# Reshaping an antibody Fv against MJ0287

Let's begin with the surface our binder covers: a largely helical patch, mixing aromatic rings with glutamates, on MJ0287, an uncharacterized protein from Methanocaldococcus jannaschii.

The target: MRIPPPLSNNKNRNRRYKRSQFEVIFEILHIIKEGEQIKTRIMYAANLDWRNFSKYIDFLISNGFIKKNKEKFELTELGKKLYSSLYELFEIMNSKP

The starting Fv: VH: QVQLVQSGAEVKKPGASVKVSCKAFGYRFNVFEIHWVRQAPGQGLEWVGWIIESTGLARYAQKFQGRVTMTRDTSISTAYMELSRLRSDDTAVYYCARLSFLLGGAFGSWGQGTMVTVSS VL: DIQMTQSPSSVSASVGDRVTIACQASQYISNNLNWYQQRPGKAPQLLIYAASNLHSGVPSRFSGSGSGTDFTLTINSLQPEDFATYYCQQSDSRPTTFGGGTKLEIK

The two are predicted to dock like this:
Amino acid sequence: MRIPPPLSNNKNRNRRYKRSQFEVIFEILHIIKEGEQIKTRIMYAANLDWRNFSKYIDFLISNGFIKKNKEKFELTELGKKLYSSLYELFEIMNSKP
Amino acid sequence: QVQLVQSGAEVKKPGASVKVSCKAFGYRFNVFEIHWVRQAPGQGLEWVGWIIESTGLARYAQKFQGRVTMTRDTSISTAYMELSRLRSDDTAVYYCARLSFLLGGAFGSWGQGTMVTVSS
Amino acid sequence: DIQMTQSPSSVSASVGDRVTIACQASQYISNNLNWYQQRPGKAPQLLIYAASNLHSGVPSRFSGSGSGTDFTLTINSLQPEDFATYYCQQSDSRPTTFGGGTKLEIK
Repeated sequence: MRIPPPLSNNKNRNRRYKRSQFEVIFEILHIIKEGEQIKTRIMYAANLDWRNFSKYIDFLISNGFIKKNKEKFELTELGKKLYSSLYELFEIMNSKP
Repeated sequence: QVQLVQSGAEVKKPGASVKVSCKAFGYRFNVFEIHWVRQAPGQGLEWVGWIIESTGLARYAQKFQGRVTMTRDTSISTAYMELSRLRSDDTAVYYCARLSFLLGGAFGSWGQGTMVTVSS
Repeated sequence: DIQMTQSPSSVSASVGDRVTIACQASQYISNNLNWYQQRPGKAPQLLIYAASNLHSGVPSRFSGSGSGTDFTLTINSLQPEDFATYYCQQSDSRPTTFGGGTKLEIK
């Protein structure tokens, strides 16, 4: 499964690092789940340019993680599972041996 | 290990505002939810709201809508809760806590609490 | 919102006793029920998550059971450090909600 590249020219006043593709996917899922469901609002909340955002959205739709109803996105059941799995992954990766 | 360290106790008059900080230690990823829970003297635990560290998206309990604002500064790994138009019944210890999905959606790490006293 | 009803509100017991604390949800929450211990002047600490799993470092005298709407925390052979207030929390639906607490006092 090919994941789109992360935003290469991302400008966020509160971030000092380049996000991994999994971090970007997680942020998009989190925003849709708990915040914004309109495409342009999601893009701004995820701090992505249109080109990279479009690649992530296309990936998420085509693999069945999100669906579009009119102009609003929602997580599918598989998308909710991906969301929780990624949160747990980040928890594991933050664990100190 | 995750550690949450909160700002010190505050004494306020009715009508004022208070801003409590919660500094996070022990992790590299800014994707987690920080929840705020308060406890009035001798009372139980009351959920106030949460904020996502990375995006700053926040949700508040209906009781606090319009009076609470949650923010964060990812550069110093710190979450904030500001409560305005304080009343005497806002007197409580305010806790921050991090949500864990590995722990079934429980709060595995809590700040030490910040006492906010509102007295006329 | 899911209402969490915790009983009893307080209990007096002696060192060595077995204590059972109940928590009831107003709707089905599967096993999404967590238990906390709060000692006076301290933050809550997680004891049990997902109804029955002991958090790291929690003594085996603590156990949790239940599913659906009815949940129980059991403390076998009470120790002096167990005299505290106990809270349940449902993590099934937003907003997360807590039980009213059970204060465990020395008899």

HC and LC mark the binder's heavy and light chains, each numbered sequentially; unprefixed residues are the target's. Every structure and binding effect here comes from computation, not experiment. Each mutant is compared with the working design, our best so far.

## HC I to F at position 52

HC I52 rests against H30. The phenylalanine mutant is predicted to bind better, and becomes the working design. Its ring reaches F26 and E27 as well, probably covering the helix more fully.

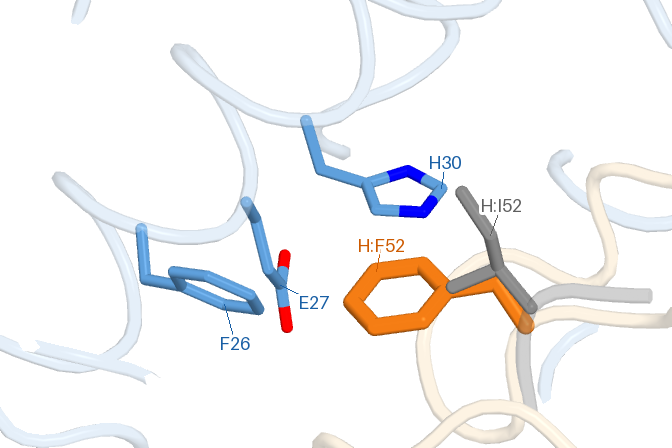
HC I to F at position 52, old side chain gray and new orange, with the target's F26, E27 and H30 in blue. Only one of the repeated predictions is pictured each time, with dashes for its possible hydrogen bonds; the discussion ignores those that don't recur across predictions.

## HC F to R at position 101

HC F101 lies against Y83, S84, Y87 and E88. With arginine introduced, predicted affinity falls. Arginine hydrogen-bonds to S84 but leaves Y83 and E88, suggesting that a polar bond cannot replace the ring's broad packing.

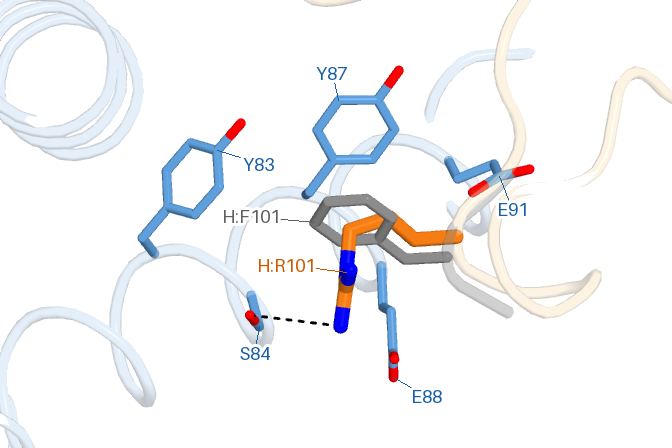
HC F to R at position 101, with Y83, S84, Y87 and E88.

## HC T to Q at position 55

HC T55 touches E27 and I31. As for glutamine, we expect weaker binding. It bonds to E27's backbone, but HC F52 and HC S54 lose E27, perhaps displaced by the longer side chain.

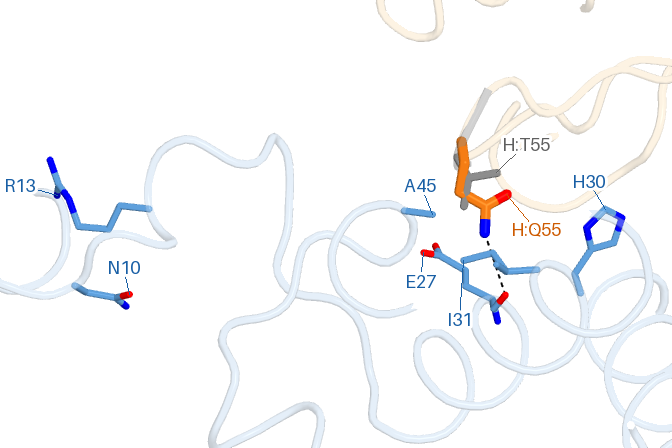
HC T to Q at position 55, with E27 and I31.

## HC S to R at position 54

HC S54 hydrogen-bonds to R15 and E27. The arginine mutant is predicted to bind about equally well, so serine stays. Salt bridges form with E23 and E27, but the pose shifts and HC N30 loses its bond to E23, possibly cancelling the benefit.

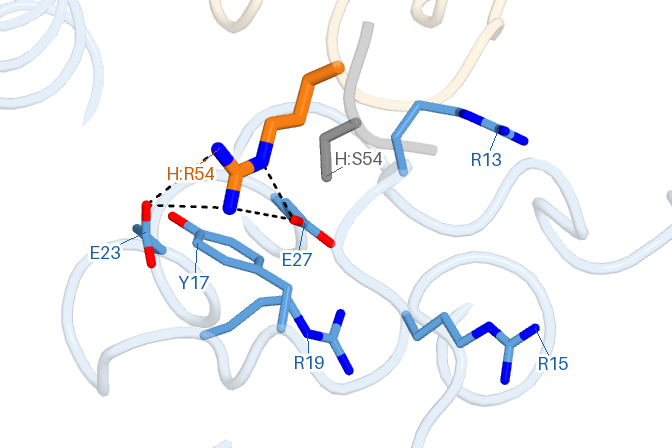
HC S to R at position 54, with R15, E23 and E27.

## HC F to L at position 52

HC F52 contacts F26, E27 and H30. With leucine introduced, modelled affinity rises, and we carry it forward. Leucine keeps F26, which the original isoleucine missed, and H30. Reaching both with less bulk may be the advantage.

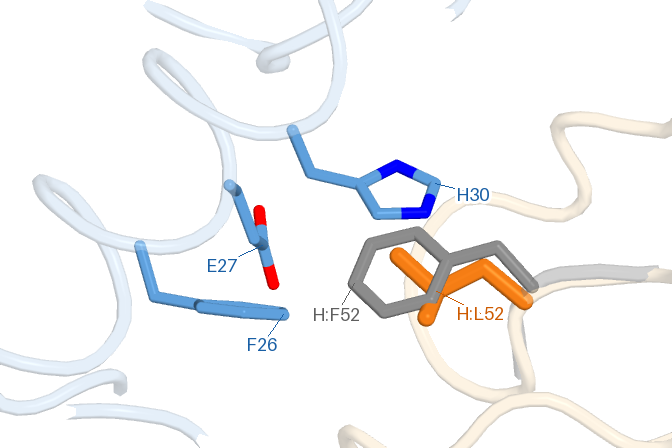
HC F to L at position 52, with F26, E27 and H30.

## HC V to M at position 31

HC V31 sits against F26 and F90. As for methionine, the binder is expected to bind better, and we keep it. It adds E23 and E27; a flexible, unbranched chain plausibly fits beside the rings while reaching farther.

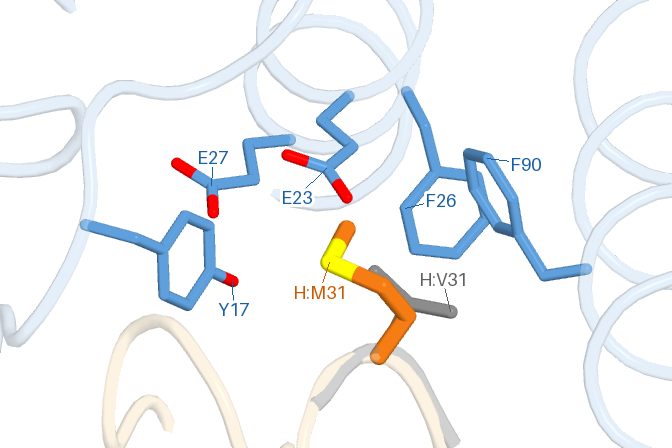
HC V to M at position 31, with E23, F26, E27 and F90.

## HC R to Q at position 28 and R to N at position 59

HC R28's backbone bonds to N94, and HC R59 bonds to E34's backbone. This mutant is predicted to bind much as before, and is set aside. Both bonds survive, which may explain why, while HC Q28 adds contacts with R16 and Y17.

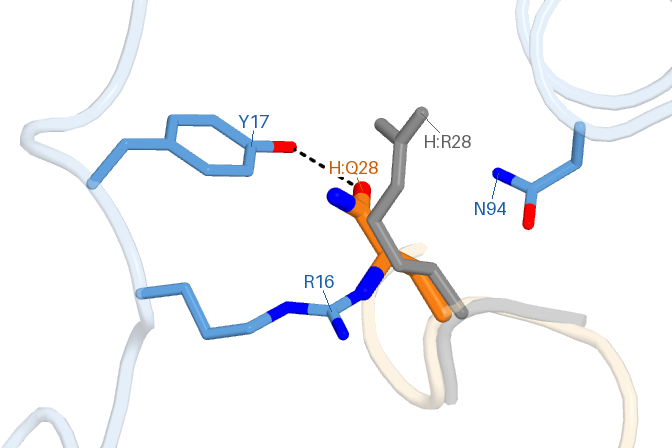
HC R to Q at position 28, with R16, Y17 and N94.

## HC M to I at position 31

HC M31 spans E23, F26, E27 and F90. With isoleucine introduced, computed affinity falls sharply. Its contact with E27 disappears, and branching near the backbone, as in valine, may fit poorly here.

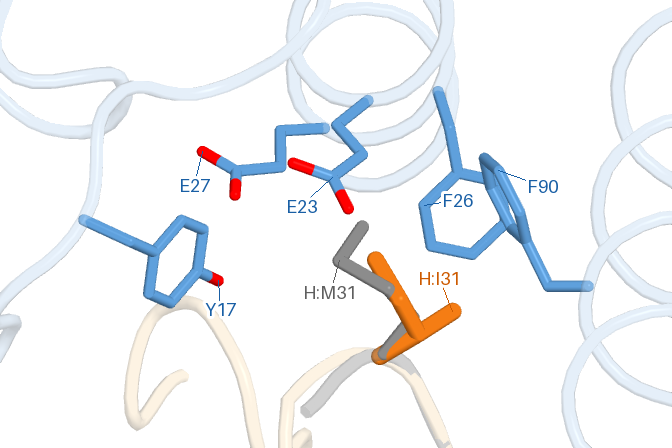
HC M to I at position 31, with E23, F26, E27 and F90.

## HC F to N at position 101 and L to R at position 102

HC F101 covers Y83, S84, Y87 and E88; HC L102 meets E88, E91 and I92. For this pair, we expect worse binding. Arginine preserves leucine's contacts, but asparagine packs only against Y87. The missing ring is the likelier cause, though neither substitution is tested alone.

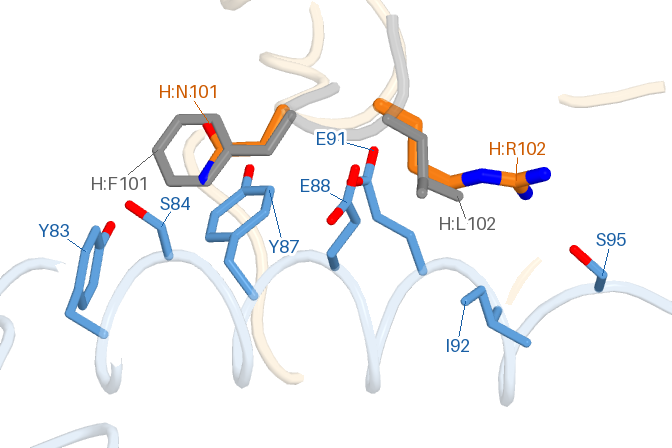
HC F to N at position 101 and L to R at position 102, with Y87, E88, E91 and I92.

## HC Y to T at position 27

HC Y27 leans on N94. The threonine mutant is predicted to bind about as well, and tyrosine stays. Threonine still reaches N94, so the ring seems dispensable. Nearby, HC F29 gains packing as HC F32 loses some.

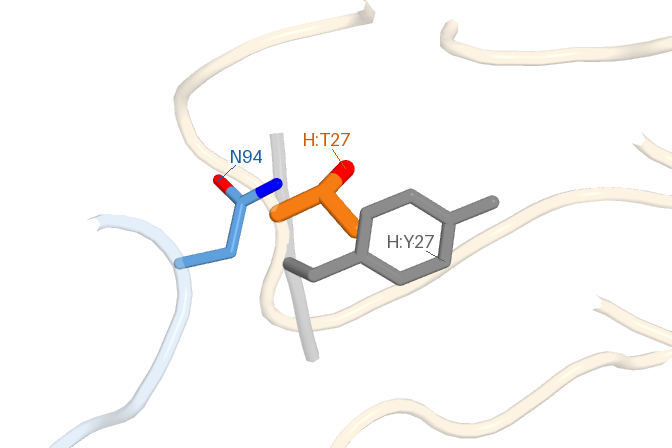
HC Y to T at position 27, with N94.

## HC E to M at position 33 and L to Y at position 102

HC E33 hydrogen-bonds to H30 and, through its backbone, Y87; HC L102 touches E88, E91 and I92. With both substitutions introduced, predicted affinity drops steeply. The binder cannot be placed reliably, so contacts cannot explain the loss or assign blame.

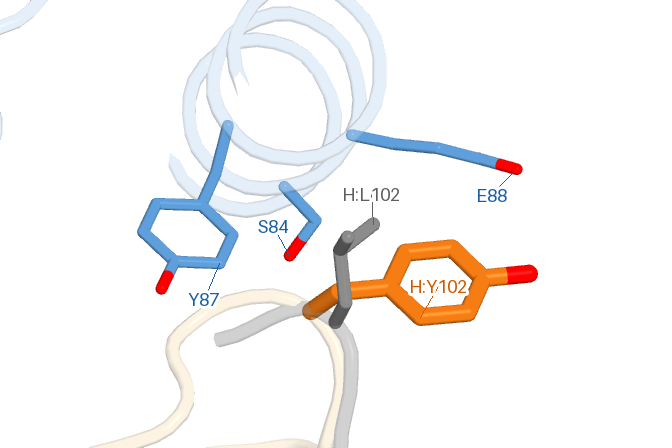
HC L to Y at position 102, the old binder overlaid on the new pose, with S84, Y87 and E88.

## HC R to K at position 28 and N to R at position 30

HC R28's backbone bonds to N94, while HC N30 bonds to Y17 and E23. As for this pair, we expect slightly better binding, and both join the working design. Lysine adds a hydrogen bond to Y17 and a salt bridge to E23; arginine rests on Y17. Added positive charge may suit this acidic patch.

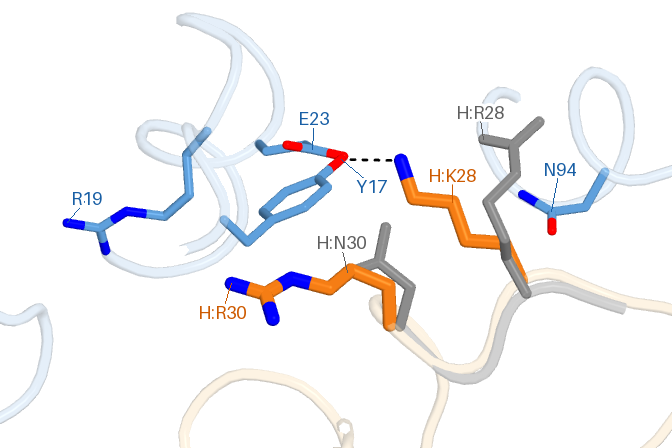
HC R to K at position 28 and N to R at position 30, with Y17, E23 and N94.

## HC R to N at position 30

HC R30 lies against Y17. Restoring asparagine is predicted to leave binding about the same, so arginine remains. Asparagine regains its bond to E23 while HC K28 loses Y17, possibly an even trade.

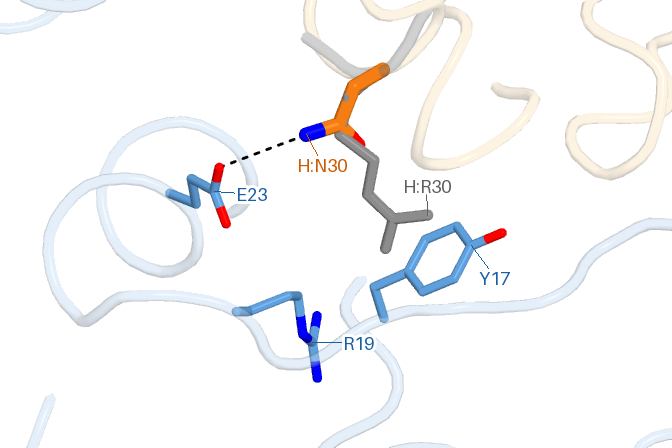
HC R to N at position 30, with Y17 and E23.

## HC L to I at position 99 and F to N at position 101

HC L99 and HC F101 share Y87, the latter also touching Y83, S84 and E88. With both replaced, modelled affinity falls. Isoleucine keeps leucine's contacts, whereas asparagine gives up Y83 and S84. That again implicates the ring without isolating it.

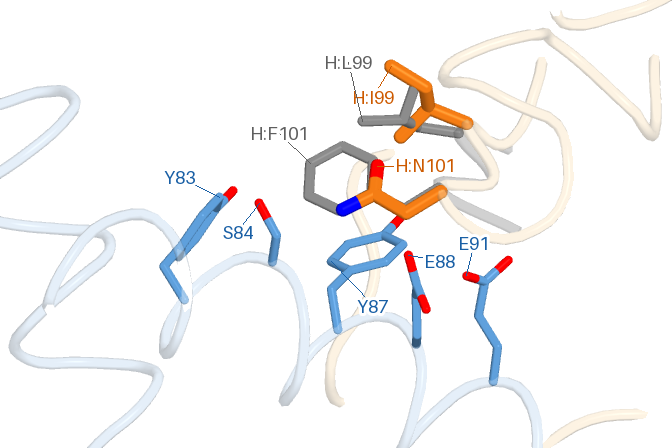
HC L to I at position 99 and F to N at position 101, with Y83, S84 and Y87.

## HC M to I at position 31, alongside HC K28 and HC R30

HC M31 now touches E23, F26 and F90. As for isoleucine here, the binder is expected to bind worse. It trades E23 for Y87. Methionine leads even without touching E27, suggesting that shape matters more than that contact.

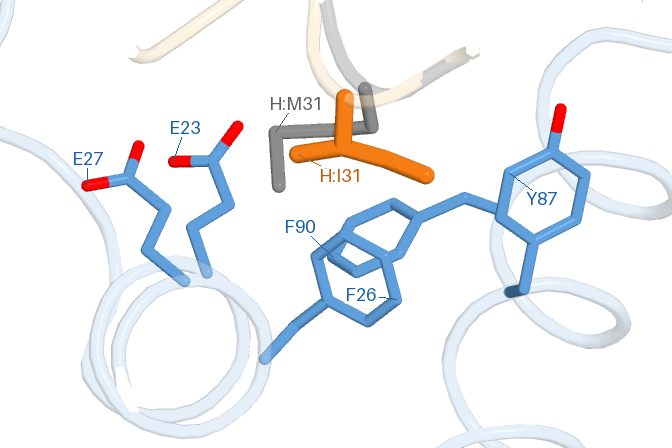
HC M to I at position 31, with E23, F26, Y87 and F90.

## HC F to K at position 32

HC F32 nestles among Y87, F90, E91 and N94. The lysine mutant is predicted to be far less able to bind. No trustworthy pose emerges, so we can only suspect that a charge suits this partly aromatic site poorly.

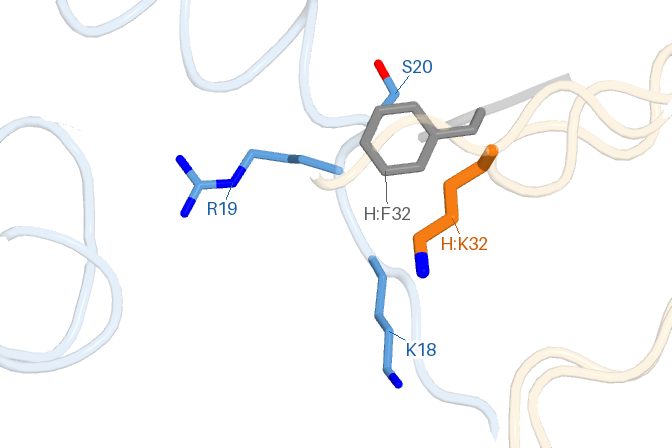
HC F to K at position 32, the old binder overlaid on the new pose, with K18, R19 and S20.

## HC K to I at position 28

HC K28 engages Y17, E23 and N94. With isoleucine introduced, computed affinity holds steady, and lysine stays. Isoleucine keeps only N94, but HC R30 takes over the salt bridge to E23, perhaps compensating.

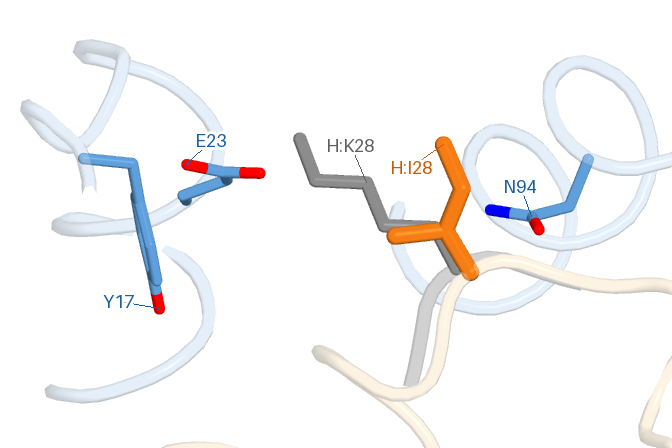
HC K to I at position 28, with Y17, E23 and N94.

## What this target wants

Our best design: VH: QVQLVQSGAEVKKPGASVKVSCKAFGYKFRMFEIHWVRQAPGQGLEWVGWILESTGLARYAQKFQGRVTMTRDTSISTAYMELSRLRSDDTAVYYCARLSFLLGGAFGSWGQGTMVTVSS VL: DIQMTQSPSSVSASVGDRVTIACQASQYISNNLNWYQQRPGKAPQLLIYAASNLHSGVPSRFSGSGSGTDFTLTINSLQPEDFATYYCQQSDSRPTTFGGGTKLEIK

It carries HC K28, HC R30, HC M31 and HC L52, and is predicted to bind far better than the start, with a confidently modelled interface.

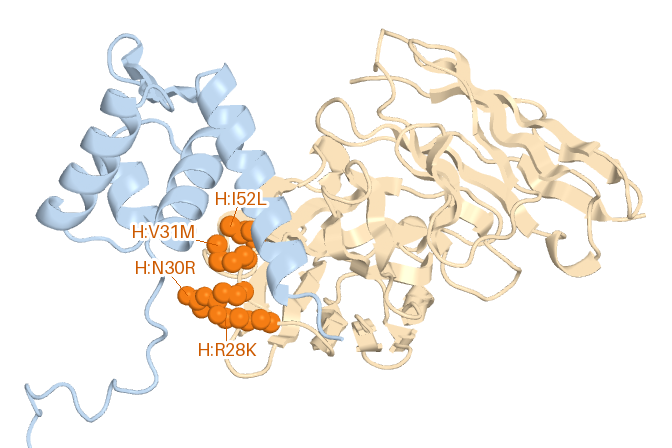
The final complex, target pale blue and binder pale orange, with side chains changed from the start as orange spheres.

The predictions favor well-fitted hydrophobic side chains on the target's rings: methionine at HC 31 against F26 and F90, leucine at HC 52 against F26 and H30, and phenylalanines at HC 32 and HC 101 around Y87. Polar contacts surround them, including HC E33 with H30, HC S100 with E91 and LC R94 with E34, though none of these three is tested alone. HC 27, 28, 30, 54 and 59 tolerate the substitutions tried, and extra salt bridges do not reliably help.

The predictions argue against valine or isoleucine at HC 31, lysine at HC 32, glutamine at HC 55, polar replacements for the ring at HC 101, and methionine at HC 33 combined with tyrosine at HC 102.